Scientist: How does a small protein cover a site that mixes oily side chains, charged groups and exposed backbone? Our target is a MarR family winged helix-turn-helix transcriptional regulator from Rubrobacteraceae, paired with a 74-residue minibinder.

The target sequence is: MKGERTSGGPSGLAYAMRDHSAAVMRLMASLAKRMGLEVSELAALEHVQSGGPMTLGRLARRLSMSAGAVTTLVDRLQAKGYVERRPNPDDRRSSLVAERDGGVEETLRHLGPFIREMREIEARFTEEEREVVLRYLRAVTEATHRHATQGSDPPEGLAIIRESS

The starting binder is: SRKKDLLEVLDDVEEAADIFRDAVLEGAPEEEIQKAMNYLINVVKENLKHVDDGMVQAMLIKIYVDEPIAAYLQ

In silico complex, binder last:
Amino acid sequence: MKGERTSGGPSGLAYAMRDHSAAVMRLMASLAKRMGLEVSELAALEHVQSGGPMTLGRLARRLSMSAGAVTTLVDRLQAKGYVERRPNPDDRRSSLVAERDGGVEETLRHLGPFIREMREIEARFTEEEREVVLRYLRAVTEATHRHATQGSDPPEGLAIIRESS
Amino acid sequence: SRKKDLLEVLDDVEEAADIFRDAVLEGAPEEEIQKAMNYLINVVKENLKHVDDGMVQAMLIKIYVDEPIAAYLQ
Repeated sequence: MKGERTSGGPSGLAYAMRDHSAAVMRLMASLAKRMGLEVSELAALEHVQSGGPMTLGRLARRLSMSAGAVTTLVDRLQAKGYVERRPNPDDRRSSLVAERDGGVEETLRHLGPFIREMREIEARFTEEEREVVLRYLRAVTEATHRHATQGSDPPEGLAIIRESS
Repeated sequence: SRKKDLLEVLDDVEEAADIFRDAVLEGAPEEEIQKAMNYLINVVKENLKHVDDGMVQAMLIKIYVDEPIAAYLQ
């Protein structure tokens, strides 16, 4: 059945979600390159910009990275002038990672046209249509979070890649 | 060989993933789908050599290998 997505495989919505994830990855790679960052550094910066000052431990949990890996990553962002460490008023033994001036402005300079286009796309849909889309995206996001926190085994493809090395 | 940057890696892995996805969605013969799947796995493996960041490696495997192959195998 050509052109019809009625086989035993996933629906067109599932493939659209995966295509969107891939597009987001490409956007992050492009933005990181323009900002002189690795993708993981950009991801860390975004968490700090959106969530405000936080400890290395909290950042490591949000990125699903080890404490050592996050320390190295934050050192690189600090050396590049995007973040700084500040005293933690609630615990003198730890510090907070906080954004420095200029990082948000640089991010907004690259993302502004994208954000405007997203708003224009949303305007093409009715309020009812947007509500249906919101329901779907919220459900998929919740399910994805449950699998990330429930200790699922690695998918078969990951095992295949690792064992065939 | 020359080290690829991440955008070049993405170009290569997306192309291979598209070939596999299209073969599956168009209902190609099983032999053609298996060939495309093996090609995708090999392209990802070769391109991971150019990626130092473990988080990026994991994301590439998840997006371009795990999810498309799991969808095919059900």

Colleague: The structures and binding outcomes here are all predictions, with no measurements behind them. Initially, binder helices 1 and 3 gather nonpolar side chains around target Met25, with salt bridges nearby, while helices 2 and 3 meet the target's C-terminal stretch. Every substitution is in the binder, and each variant is compared with the parent sequence, meaning the best design so far.

Scientist: Should isoleucine in place of both Asp66 and Ala71 make binding worse?

Colleague: No, predicted binding is about the same, and the parent sequence stays. In helix 3, Ile71 settles against target Ala14 and Tyr15, but Ile66 gives up aspartate's hydrogen bonds to the backbone of target Gly157 and Leu158. A gain and a loss may be cancelling.

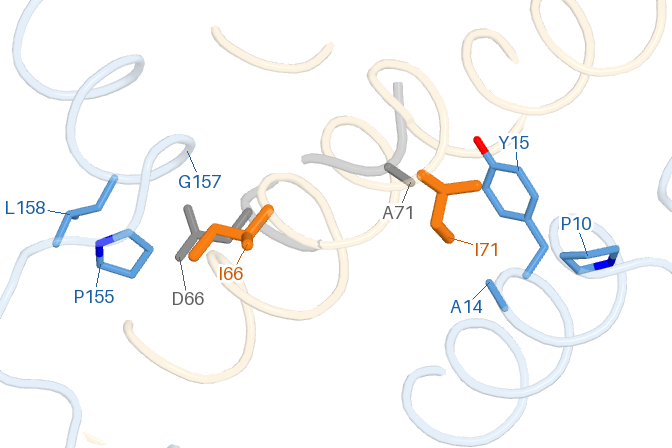
Isoleucine in place of Asp66 and Ala71, with old side chains gray, new ones orange, and target residues, including Ala14, Tyr15 and Gly157, blue. Only one of the repeated predictions is pictured each time, with dashes for its possible hydrogen bonds; the discussion ignores those that don't recur across predictions.

Scientist: How would tyrosine in place of Asp66 change engagement with the target?

Colleague: It weakens predicted engagement, and no reliable bound arrangement emerges. A bulky ring probably cannot reproduce the small carboxylate's fit against the target backbone.

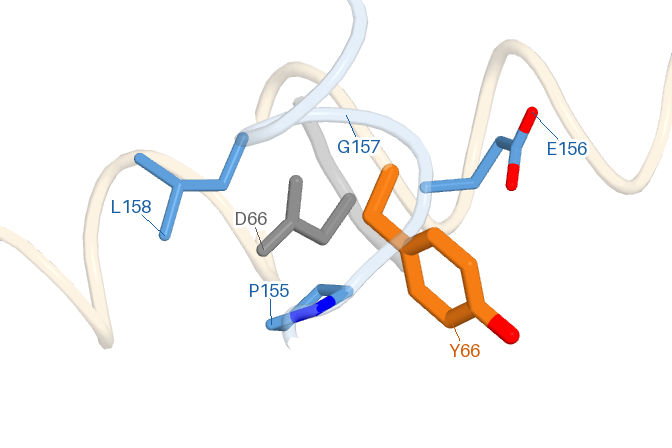
Tyrosine in place of Asp66, beside target Pro155 through Leu158.

Scientist: Does valine in place of Ile41, with isoleucine in place of Asp66, cost us anything?

Colleague: Yes, predicted binding falls, and the binder's placement is uncertain. Shortening Ile41 in helix 2 may loosen its contact with target Ile160, while isoleucine lacks Asp66's hydrogen-bonding side chain. Either could contribute.

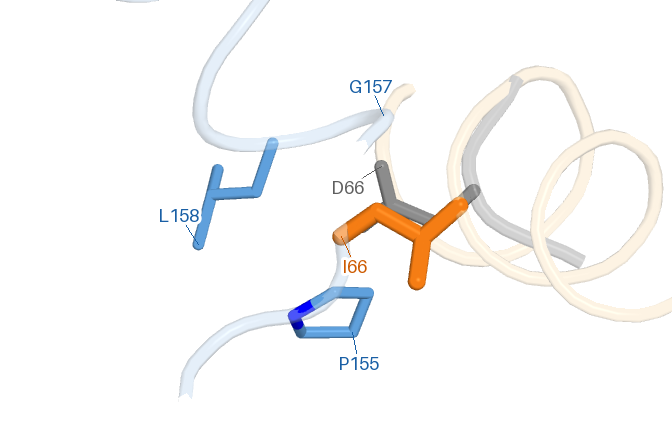
Isoleucine in place of Asp66, near target Pro155, Gly157 and Leu158.

Scientist: Is binding preserved, improved or reduced with just isoleucine in place of Ala71?

Colleague: Improved, by prediction, and this becomes the parent sequence. Alanine only grazes target Tyr15, whereas isoleucine covers both Ala14 and Tyr15, plausibly burying more nonpolar surface. The backbone of binder Ile63 also gains a hydrogen bond to target Arg18. This suggests that replacing Asp66 offsets the benefit in the earlier pairing.

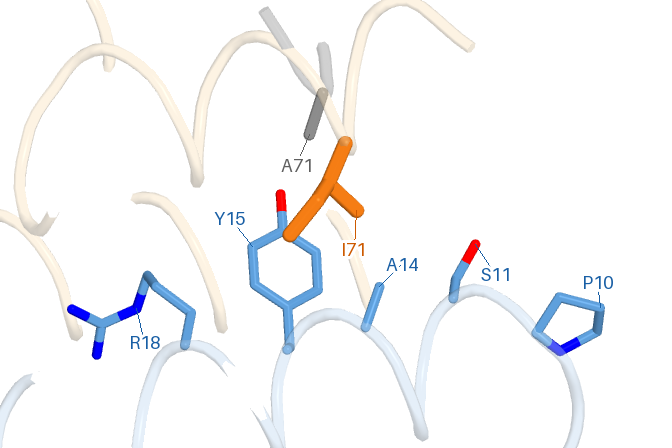
Isoleucine in place of Ala71, near target Ala14, Tyr15 and Arg18.

Scientist: Should leucine in place of Tyr64 bind worse than this parent sequence?

Colleague: Yes, it is predicted to bind worse. Tyr64, in helix 3, rests against target Ala22, whose small side chain may leave room that a broad ring fills better. The variant has no dependable structure to confirm that.

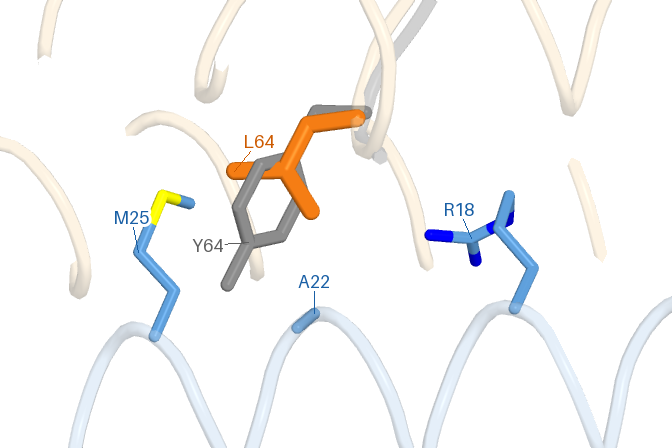
Leucine in place of Tyr64, near target Arg18, Ala22 and Met25.

Scientist: How would tryptophan in place of both Glu26 and Leu60 change engagement?

Colleague: It greatly weakens predicted engagement, leaving the complex ill defined. Binder Glu26, in helix 1, has no persistent target contact, and Leu60, in helix 3, only brushes target Met25. Large rings might crowd the interface or disturb the binder's fold, but their effects cannot be separated.

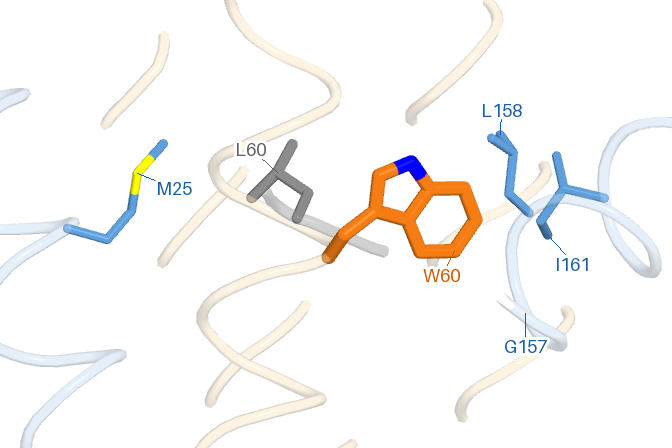
Tryptophan in place of Leu60, overlaid on the parent sequence's pose, near target Met25, Leu158 and Ile161.

Scientist: Is there a cost to tryptophan in place of both Leu7 and Ile71?

Colleague: Yes, a large predicted loss, with no trustworthy placement. Leu7, in helix 1, lies against target Ala29 and Ser30, and Ile71 against target Ala14 and Tyr15. One or both spots may be too tight for tryptophan.

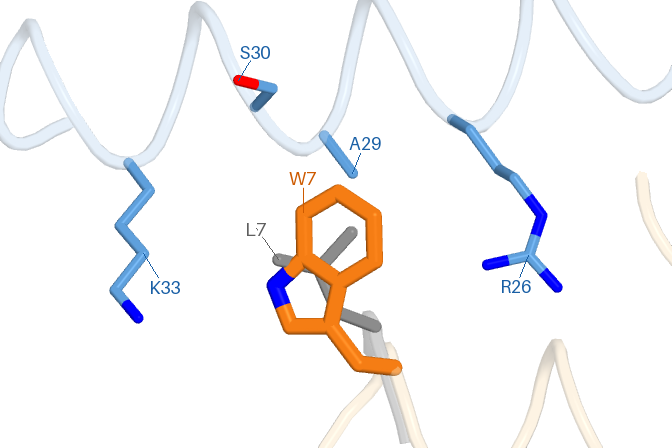
Tryptophan in place of Leu7, near target Arg26, Ala29, Ser30 and Lys33.

Scientist: Does arginine in place of Ile71 preserve, improve or reduce binding?

Colleague: It reduces predicted binding. Arginine still reaches target Ala14 and Tyr15, but binder Ile63 and Glu67 lose contacts with target Arg18, and binder Val56 leaves target Met25. A positive charge near that target arginine may be unfavorable.

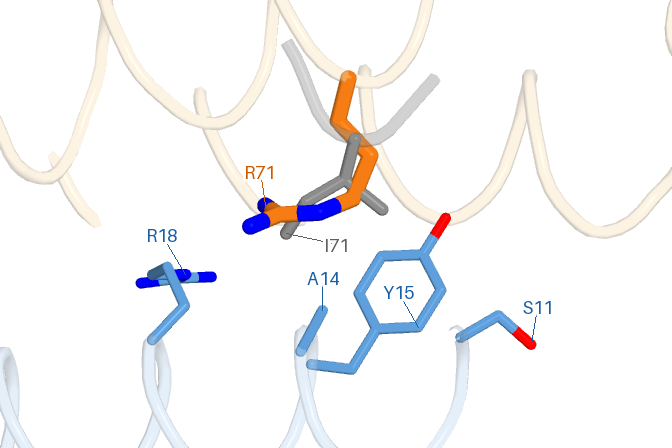
Arginine in place of Ile71, near target Ala14, Tyr15 and Arg18.

Scientist: Should methionine in place of Ile71 bind worse than the parent sequence?

Colleague: Yes, it is expected to, so Ile71 stays. Methionine touches the same target residues, but the backbone of binder Pro68 loses its hydrogen bond to target Tyr15. Being nonpolar seems insufficient here, and isoleucine's stiffer, branched shape may matter.

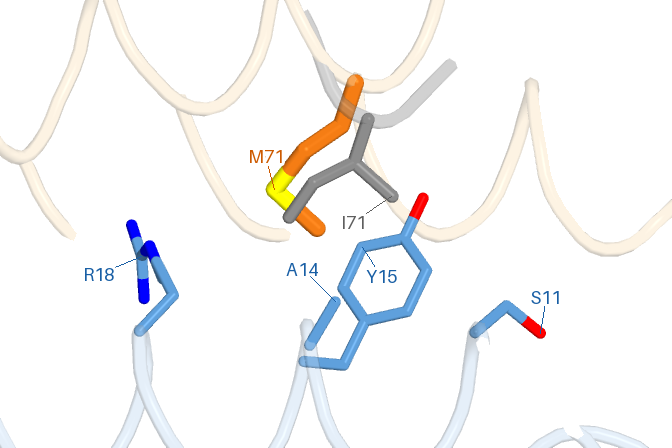
Methionine in place of Ile71, near target Ala14, Tyr15 and Arg18.

Scientist: What would tyrosine in place of Met55 do to engagement?

Colleague: It strengthens modelled engagement and is carried forward. Early in helix 3, methionine contacts target Ser40, while tyrosine spreads across target Val39, Ser40 and Ala43. That broader coverage apparently outweighs lost packing between binder Met59 and target Met25, and the approach of binder Asp18 to the similarly charged target Asp19.

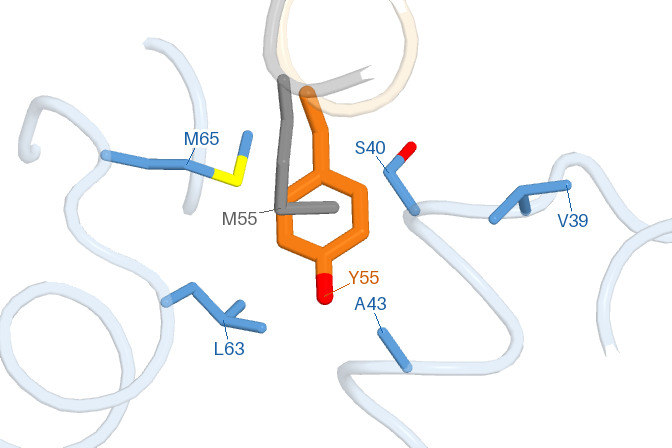
Tyrosine in place of Met55, near target Val39, Ser40, Ala43 and Leu63.

Scientist: Does glutamate in place of Arg21, with glutamine in place of Met59, cost any binding?

Colleague: No, predicted binding improves, and both join the parent sequence. In helix 1, Arg21 pairs with target Asp19 but sits near the positive target Arg18. Glu21 reverses this, pairing with the arginine while lying near the aspartate. Gln59 meets target Met25, which methionine scarcely reaches, and binder Glu14 switches its salt bridge from target Arg26 to Arg18. Neither substitution can take sole credit.

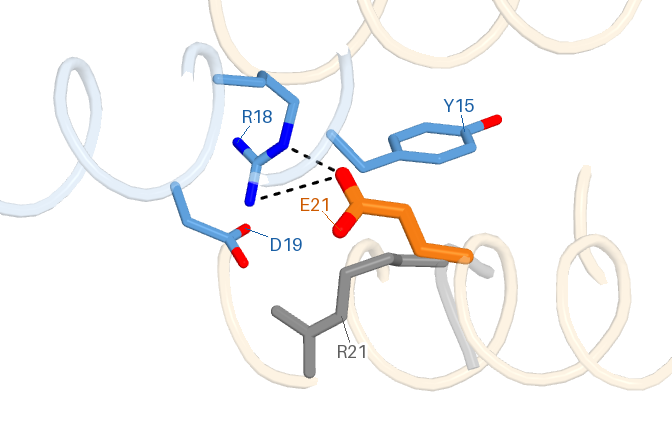
Glutamate in place of Arg21, near target Tyr15, Arg18 and Asp19.

Scientist: Is binding preserved, improved or reduced with isoleucine in place of Leu60?

Colleague: Preserved, by prediction, and Leu60 stays. Neither side chain keeps contact with the target, which may explain the tolerance for a similarly sized replacement. Binder Val24 and Pro68 lose contacts with target Tyr15 without evident penalty, so that Pro68 bond alone may not explain the Met71 result.

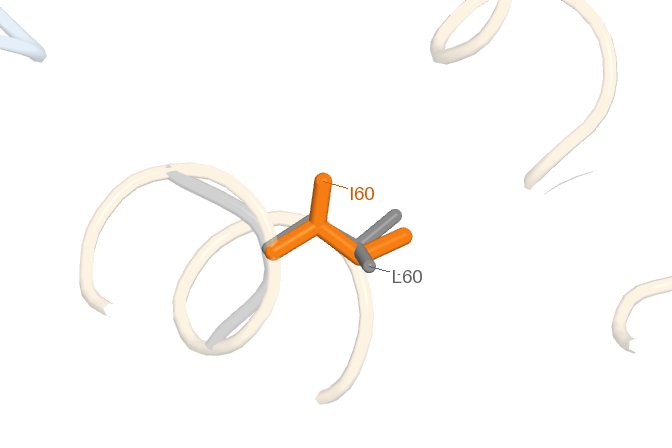
Isoleucine in place of Leu60, with no target residue close enough to draw.

Scientist: Should we expect worse binding from isoleucine in place of Val24 and tyrosine in place of Ile63?

Colleague: Yes, predicted binding is far worse. Ile63, in helix 3, fits against target Ser21, Ala22 and Met25. Tyrosine keeps only the serine contact and loses the backbone hydrogen bond to target Arg18. In helix 1, Ile24 loses valine's contact with target Tyr15. Extra bulk may pry the surfaces apart, though neither substitution is isolated.

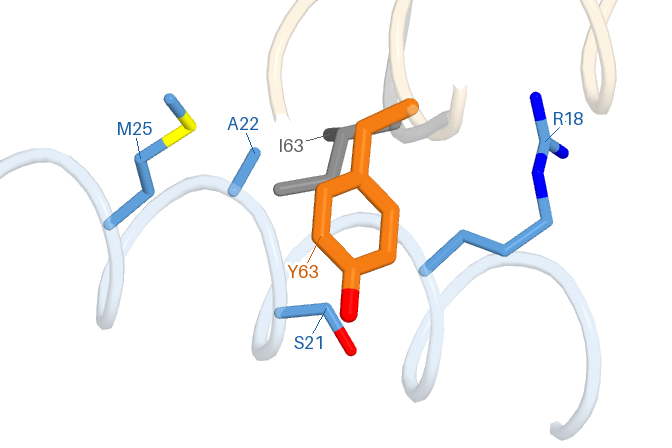
Tyrosine in place of Ile63, near target Arg18, Ser21, Ala22 and Met25.

Scientist: How would aspartate in place of Glu14, with alanine in place of Val56, alter engagement?

Colleague: They strengthen predicted engagement, and both are kept. In helix 1, Glu14 pairs with target Arg18 but lies near the negative target Asp19. The shorter Asp14 avoids that neighbor and pairs with target Arg26. In helix 3, Ala56 largely surrenders valine's contacts with target Met25 and Val39, while binder Leu6 gains target Val39 and binder Leu7 gains target Ser30. Better charge placement, closer seating or both could be responsible.

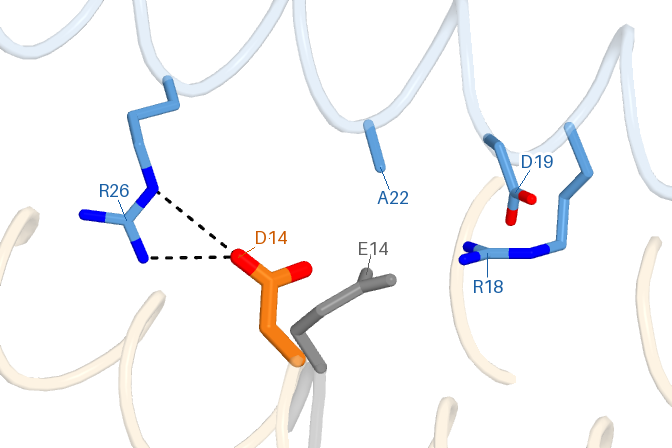
Aspartate in place of Glu14, near target Arg18, Asp19 and Arg26.

Scientist: Do we lose anything with aspartate in place of Phe20 and glutamate in place of Lys45?

Colleague: No, predicted binding holds, though neither is adopted. Asp20, in helix 1, hydrogen-bonds to target Tyr15, which phenylalanine only skims. In helix 2, Glu45 trades lysine's contacts with target Ile161 and Ser164 for a salt bridge to target Arg162. Nearby packing shifts too, and the exchanges seem to balance.

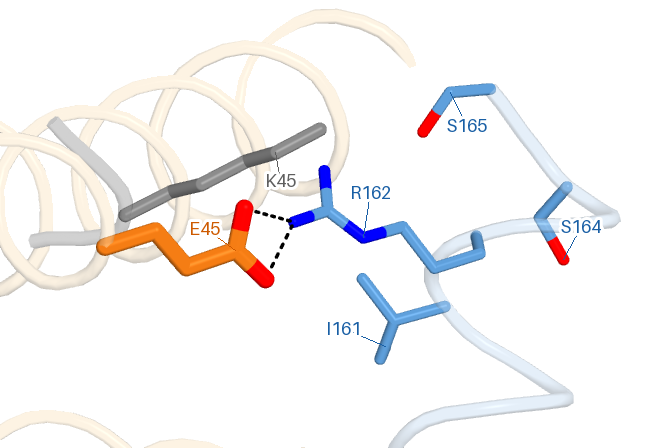
Glutamate in place of Lys45, near target Ile161, Arg162 and Ser164.

Scientist: With serine in place of Asp5, is binding preserved, improved or reduced?

Colleague: It is predicted to be preserved, and the parent sequence stays. This loop position loses its salt bridge to target Lys33. Water competes for exposed charges, so that pairing may contribute little.

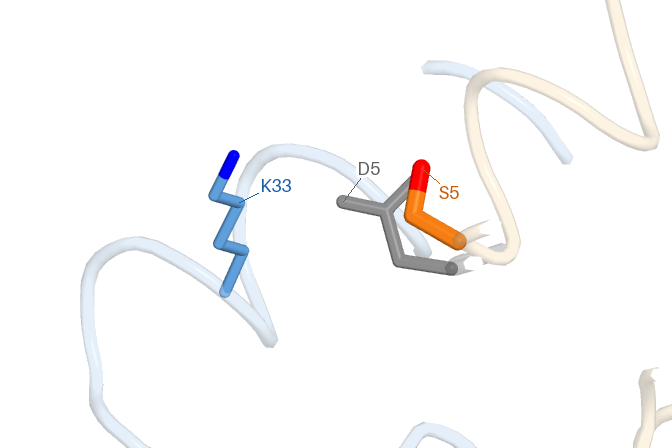
Serine in place of Asp5, near target Lys33.

Scientist: Should glutamate in place of Asp66 make binding worse?

Colleague: No, computed binding is about the same, and Asp66 remains. Glutamate keeps the hydrogen bond to target Gly157's backbone and also reaches that of target Glu156. Unlike tyrosine or isoleucine, it retains the carboxylate, which appears more important than length.

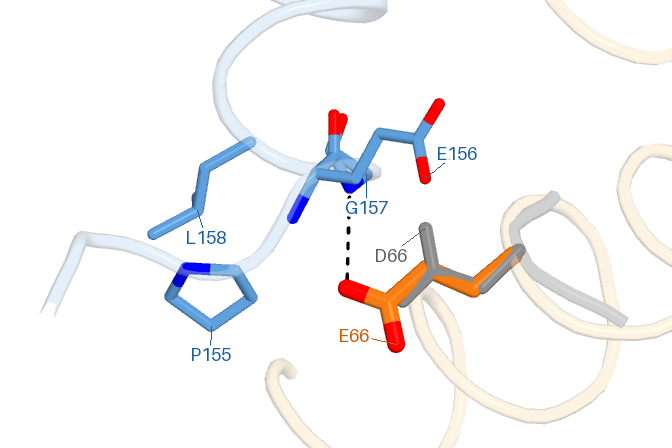
Glutamate in place of Asp66, beside target Pro155 through Leu158.

Scientist: How would glycine in place of Ala17, with arginine in place of Glu21, change engagement?

Colleague: Predicted engagement is essentially unchanged, so neither is kept. Gly17, in helix 1, loses only a glancing contact with target Arg18, and Arg21 pairs with target Asp19 again. The target's adjacent opposite charges seem to accommodate either sign, which cautions against crediting Glu21 for the earlier gain.

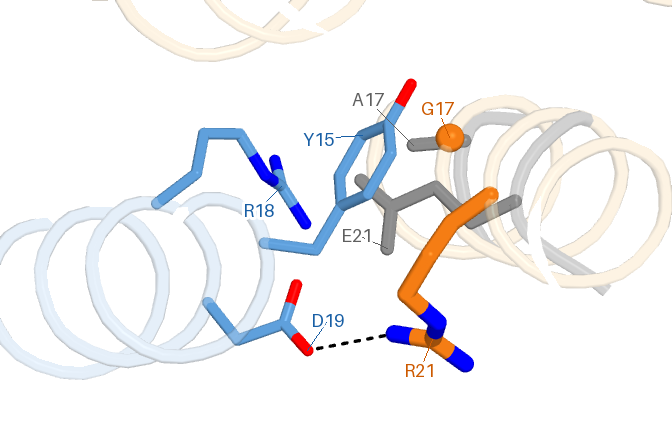
Arginine in place of Glu21 and glycine in place of Ala17, near target Tyr15, Arg18 and Asp19.

Scientist: Which design comes out best overall?

Colleague: The one carrying Asp14, Glu21, Tyr55, Ala56, Gln59 and Ile71. It is predicted to bind far better than the start, with a confidently modelled interface.

Its sequence is: SRKKDLLEVLDDVDEAADIFEDAVLEGAPEEEIQKAMNYLINVVKENLKHVDDGYAQAQLIKIYVDEPIAIYLQ

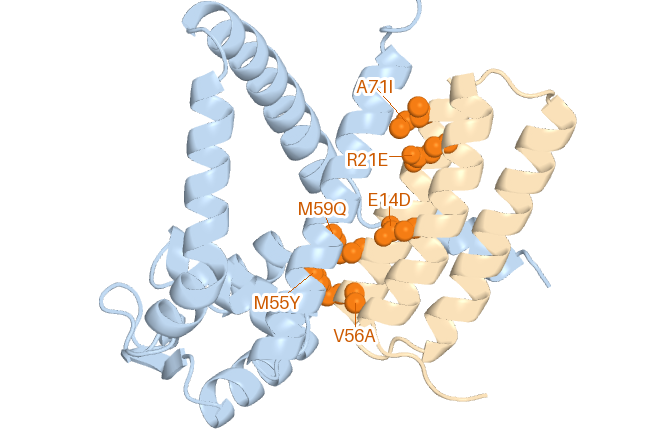
The whole final complex, with the target pale blue, the binder pale orange and side chains differing from the start as orange spheres.

Scientist: What does this target want from a binder, then?

Colleague: The predictions favor side chains shaped to each patch. The clearest cases are isoleucine at binder position 71, against target Ala14 and Tyr15, and tyrosine at binder position 55, across target Val39, Ser40 and Ala43. Between those patches, binder Leu7, Leu10, Ile63 and Tyr64 line the target helix, with tyrosine preferred over leucine at 64.

They also favor a carboxylate at binder position 66, facing the target backbone at Gly157. Binder Asp14, beside target Arg26, is supported only together with Ala56, and binder Gln59 only together with Glu21. Charge appears more negotiable at binder positions 5, 21 and 45.

They argue against losing the acid at binder position 66 or putting long, flexible side chains at 71. Large aromatic rings at binder positions 7, 26, 60, 63 and 71 also deserve caution, although those steep predicted losses all come from paired substitutions.